The starting design is an antibody Fv, a pair of heavy and light variable domains, modelled against a DUF4440 domain-containing protein from Bacteroidota. It sits across a helix and the neighbouring strands of the target. Every structure and outcome here comes from computational prediction, not from measurement.

Starting design: VH: DVQLQESGPSLVKPSQTLSLTCSVTGDSITSGKWSWIRKFPGNRLEYMGYVDSRGSTYYNPSLKSRISITRDTSKNQYYLDLNSVTTEDTATYYCANLVRGYWGQGTLVTVSA VL: DIVLTQSPATLSVTPGNSVSLSCRASQSVDFQLHWYQQKSHESPRLLIKFTQFLLSGIPSRFSGSGSGTDFTLSINSVETEDFGMYFCQQRESLPYTFGGGTKLEIK

Target, possibly one domain of the full protein: MKKLYNTLLFFCFSLGIITAQEKLSDINKSEILEVFNQQELAWNRGDIPAFMEGYWKSEDLAFSGSSGAVFGWEATKERYLKSYPDTTAMGKLTFEVIKLQQVKDGVAQMIGSFYLKRTIGDLSGYFTLVWRKFDGQWVIISDHTSSAN

Numbering is sequential along each chain. Antibody residues are marked heavy or light, and all others belong to the target.

Light Phe31, light Phe50 and light Phe53 cover a largely nonpolar patch around the target's Leu33, Phe36, Val97 and Leu100. Light Gln32 and light Lys49 hydrogen-bond to the backbone of a target strand, while salt bridges join light Asp30 to Lys29 and light Lys49 to Glu40. The heavy chain meets Glu96, Tyr115 and Lys117.

## Trial 1: light Leu54Gln

Is light Leu54Gln, in CDR-L2, predicted to improve binding to the target?

Result: No; predicted binding is neither better nor worse. The leucine hydrogen-bonds to Asn37 through its backbone, whereas the glutamine only grazes Asn37 and Leu41. Losing that bond carries no evident cost here. The starting design remains the running best.

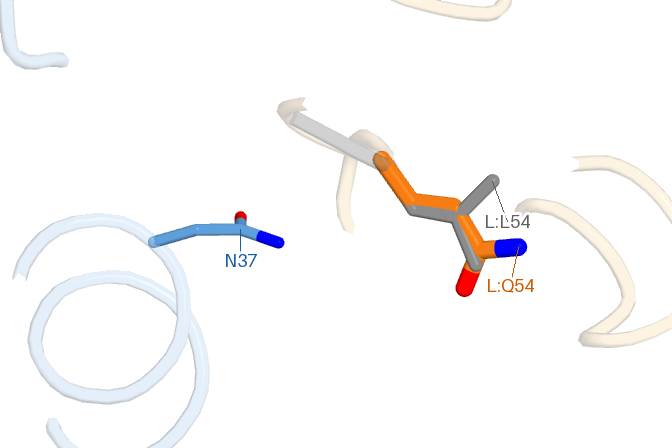
Light Leu54Gln beside Asn37, with the old side chain in gray, the new one in orange and the target's residues in blue. Each close-up shows one of several predicted models, with close polar atoms joined by dashes; the text goes by what most predictions agree on, which may be fewer bonds.

## Trial 2: heavy Asp27Ser

After heavy Asp27Ser, in CDR-H1, how well is this antibody expected to bind?

Result: Probably better than before. The aspartate hydrogen-bonds to Tyr115 but holds its negative charge near the target's Asp122. Serine keeps the bond without the charge, so relief of repulsion is a likely explanation. Heavy Tyr102 also settles against Tyr115. The replacement joins the running best.

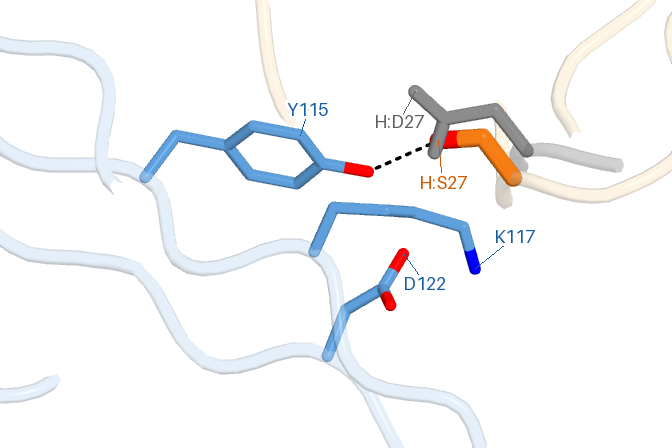
Heavy Asp27Ser with the target's Tyr115, Lys117 and Asp122.

## Trial 3: light Gln52Ile

Would light Gln52Ile, in CDR-L2, be a gain or a loss for predicted binding?

Result: A gain. The glutamine lies against Ser30 and Leu33, hydrogen-bonding to the side chain and backbone of Ser30. Isoleucine gives up those bonds and rests along Ser30, Leu33 and Glu34. Nonpolar cover on this helix seems to be worth more than hydrogen bonds that water could also supply. The replacement is carried forward.

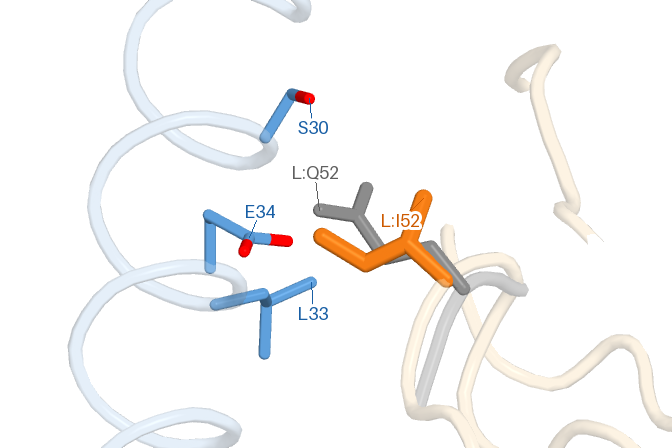
Light Gln52Ile with the target's Ser30, Leu33 and Glu34.

## Trial 4: heavy Arg100Met

Does heavy Arg100Met, in CDR-H3, represent an improvement in modelled binding?

Result: No, a regression. The arginine leans on Tyr115, and methionine keeps that contact while also reaching Thr94. The contacts do not explain the decline, though a charged tip may suit these surroundings better than a nonpolar one. The running best keeps its arginine.

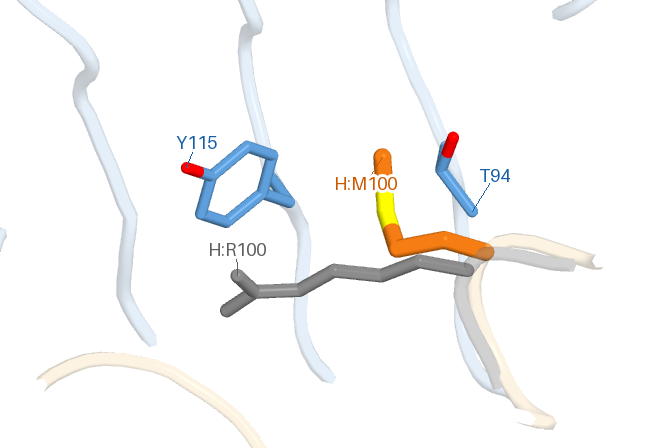
Heavy Arg100Met with the target's Thr94 and Tyr115.

## Trial 5: light Leu54Arg

With light Leu54Arg in CDR-L2, how well is the antibody predicted to bind?

Result: Probably about as well as before. Arginine makes the same backbone hydrogen bond to Asn37 as leucine, and its charge finds no steady partner on the target. Elsewhere, heavy Ser31 gains a hydrogen bond to Ser124, while light Ile52 loses touch with Ser30. The running best is unchanged.

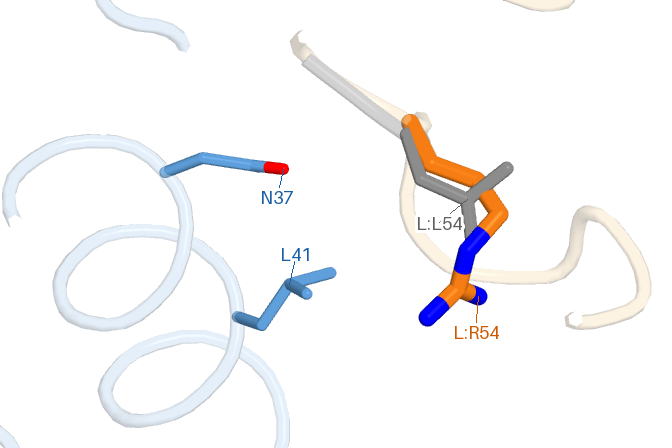
Light Leu54Arg with the target's Asn37 and Leu41.

## Trial 6: light Ile52Lys

Would light Ile52Lys, in CDR-L2, be a gain or a loss for computed binding?

Result: A loss. Lysine trades the isoleucine's fit along Ser30, Leu33 and Glu34 for a hydrogen bond to Ser30. Light Phe53 leaves Phe36 and picks up Glu34, and light Leu54 loses its bond to Asn37. Light Ser67 no longer rests against Asp26, whose negative charge now lies near light Asp30. As with glutamine, bonding to Ser30 appears a poor substitute for nonpolar contact. Isoleucine stays.

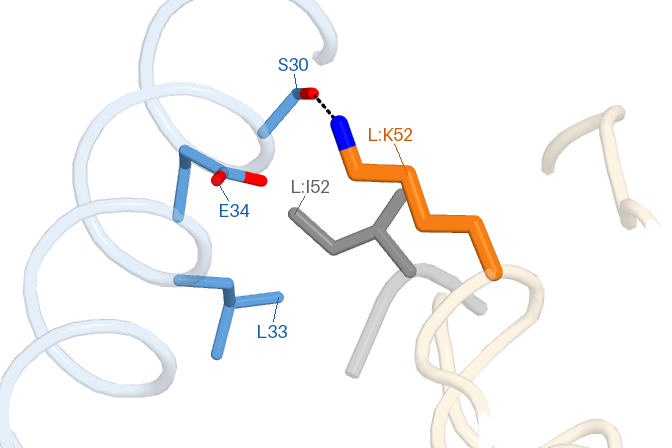
Light Ile52Lys with the target's Ser30, Leu33 and Glu34.

## Trial 7: light Leu54Gln

On a running best that now carries heavy Ser27 and light Ile52, does light Leu54Gln improve predicted binding?

Result: Yes, an improvement. This time glutamine keeps the backbone hydrogen bond to Asn37. Heavy Ser31 gains a bond to Ser124, and light Asp30 nestles against Lys29. The Ser124 bond also appeared with arginine in trial 5 without benefit, so it is unlikely to be the whole cause.

The glutamine side chain gains no partner of its own, and the same replacement made no difference in trial 1. Its effect is therefore probably indirect and dependent on the rest of the design. It enters the running best.

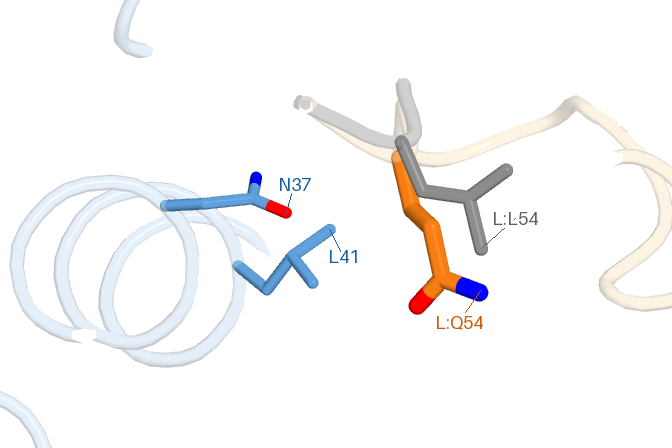
Light Leu54Gln with the target's Asn37 and Leu41.

## Trial 8: light Phe53Pro

After light Phe53Pro, in CDR-L2, how well is the antibody expected to bind?

Result: Probably far less well than before. The phenylalanine ring lies on Leu33, Phe36 and Asn37 of the helix, while proline makes no lasting contact with the target. Uncovering that surface is the likely cost, and proline's restricted backbone may also distort the loop. The replacement is dropped.

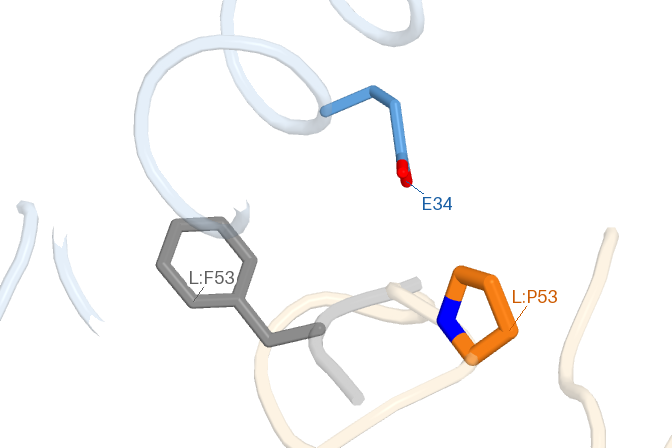
Light Phe53Pro with the target's Glu34, the earlier antibody superimposed on the new pose.

## Trial 9: light Leu55Ile

Is light Leu55Ile, in CDR-L2, a gain or a loss for modelled binding?

Result: Neither one. Leucine only brushes Glu40 and Leu41, and isoleucine only brushes Leu41. Exchanging similar side chains at the fringe of the interface plausibly changes little. The running best keeps leucine.

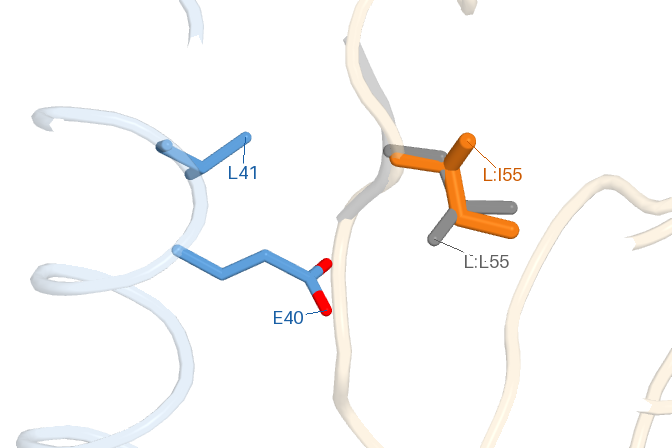
Light Leu55Ile with the target's Glu40 and Leu41.

## Trial 10: light Phe53Asp

Does light Phe53Asp, in CDR-L2, represent an improvement in predicted binding?

Result: No, a large regression. Aspartate still touches Asn37 but loses the ring's contacts with Leu33 and Phe36. A short, charged side chain is costly to strip of water and offers little to nonpolar neighbours. Since proline also fares much worse, the missing ring is the likely common cause. Phenylalanine stays.

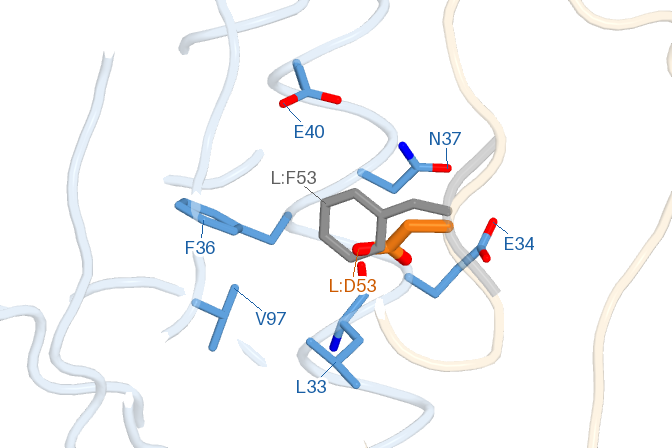
Light Phe53Asp with the target's Leu33, Glu34, Phe36, Asn37, Glu40 and Val97.

## Trial 11: light Phe31Asn

After light Phe31Asn, in CDR-L1, how well is the antibody predicted to bind?

Result: Probably much less well than before. The phenylalanine spans Leu33 on the helix and the strand residues Val97 and Leu100. The smaller, polar asparagine reaches only Leu33, which suggests that bridging helix and strand takes a large hydrophobic side chain. The running best is unchanged.

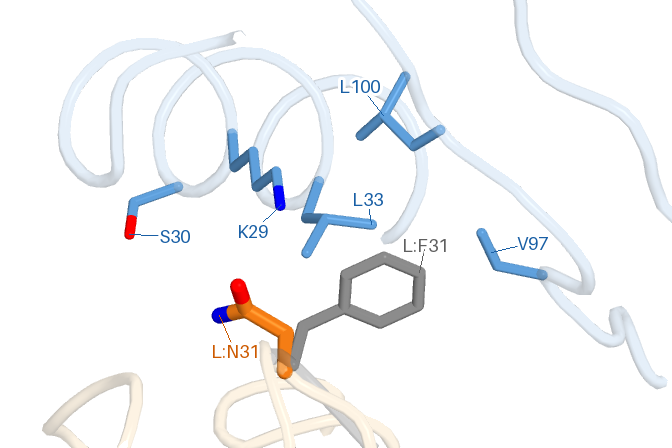
Light Phe31Asn with the target's Lys29, Ser30, Leu33, Val97 and Leu100.

## Trial 12: light Phe50Lys

Would light Phe50Lys, in CDR-L2, be a gain or a loss for predicted binding?

Result: A large loss. The ring covers Glu96 and Val97. Lysine stays against Val97 and hydrogen-bonds to its backbone, but loses Glu96 and forms no salt bridge with it. Light Asp30 also loses its snug fit against Lys29, and light Gln54 its bond to Asn37. A broad, flat face seems to suit this strand better than a flexible, charged chain, despite the nearby acid. Phenylalanine is retained.

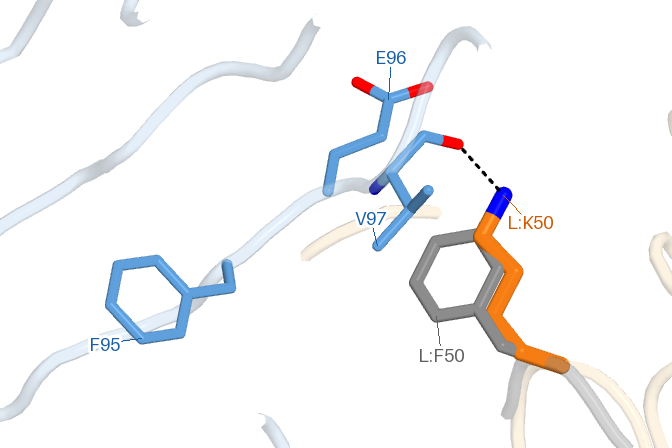
Light Phe50Lys with the target's Phe95, Glu96 and Val97.

## Trial 13: light Gln32Val

Does light Gln32Val, in CDR-L1, improve computed binding?

Result: No, a regression. The glutamine hydrogen-bonds to the backbone of Val97. Valine, shorter and without a polar group, keeps no steady hold on the target, and light Asp30 again sits less closely against Lys29. The strand's backbone probably needs a polar partner with enough reach. Glutamine stays.

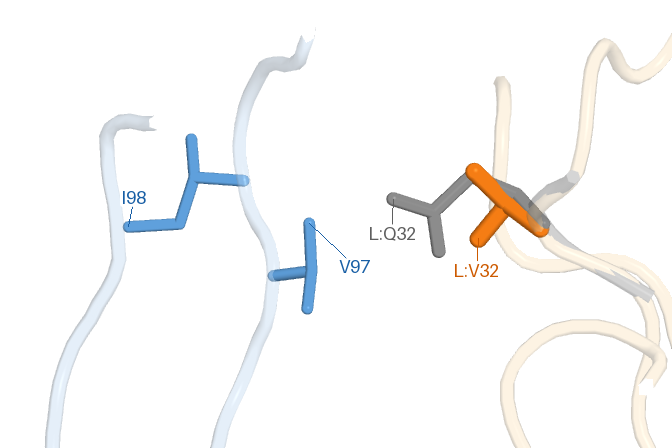
Light Gln32Val with the target's Val97 and Ile98.

## Trial 14: heavy Arg100Phe

After heavy Arg100Phe, in CDR-H3, how well is the antibody expected to bind?

Result: Probably less well than before. Phenylalanine rests on Tyr115 as arginine does, and light Arg91 gains a salt bridge to Glu96. However, Tyr115 loses its hydrogen bond with heavy Ser27 and its contact with heavy Tyr102. That disturbance may contribute, but methionine fares worse without it, so arginine's charge or polar tip may matter in a way the contacts do not show. Arginine stays.

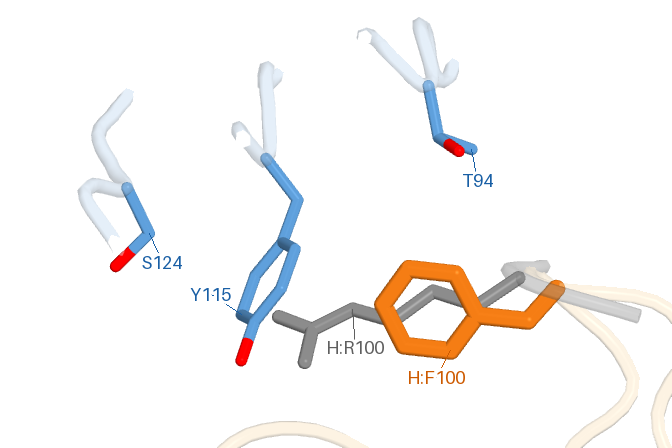
Heavy Arg100Phe with the target's Thr94, Tyr115 and Ser124.

## The resulting design

The overall best carries heavy Asp27Ser, light Gln52Ile and light Leu54Gln. It is predicted to bind far better than the starting design, and its interface is modelled with confidence.

Final design: VH: DVQLQESGPSLVKPSQTLSLTCSVTGSSITSGKWSWIRKFPGNRLEYMGYVDSRGSTYYNPSLKSRISITRDTSKNQYYLDLNSVTTEDTATYYCANLVRGYWGQGTLVTVSA VL: DIVLTQSPATLSVTPGNSVSLSCRASQSVDFQLHWYQQKSHESPRLLIKFTIFQLSGIPSRFSGSGSGTDFTLSINSVETEDFGMYFCQQRESLPYTFGGGTKLEIK

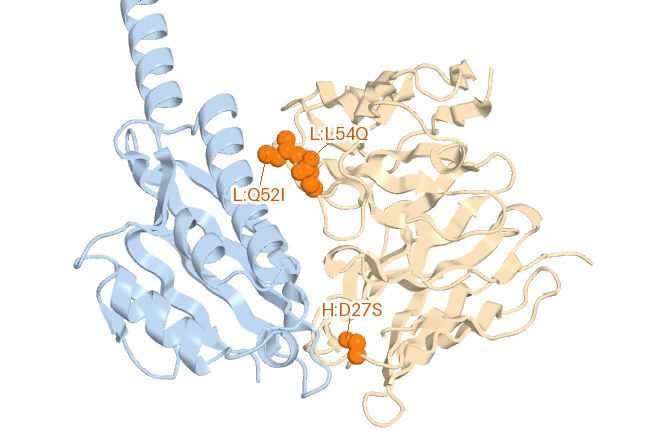
The whole final complex, with the target in pale blue, the antibody in pale orange and the side chains that differ from the start as orange spheres.

## What this target wants

The predictions favor an aromatic core, with phenylalanines at light positions 31, 50 and 53 covering the target's surface around Leu33, Phe36, Val97 and Leu100. Beside that core, they favor a nonpolar isoleucine at light position 52 against the helix, and a glutamine at light position 32 that can reach the backbone of Val97.

Around the target's Tyr115, they prefer a small, uncharged hydrogen-bonding side chain at heavy position 27 and arginine at heavy position 100. Light positions 54 and 55 are more forgiving, with glutamine at 54 helping only once the other retained replacements are present. The salt bridges from light Asp30 and light Lys49 persist, though no trial tests them directly.

The predictions argue against trading the core rings for polar, charged or proline residues, and against placing a negative charge near Asp122. They also disfavor giving up nonpolar cover for a new hydrogen bond, or putting a hydrophobic side chain in place of light Gln32 or heavy Arg100.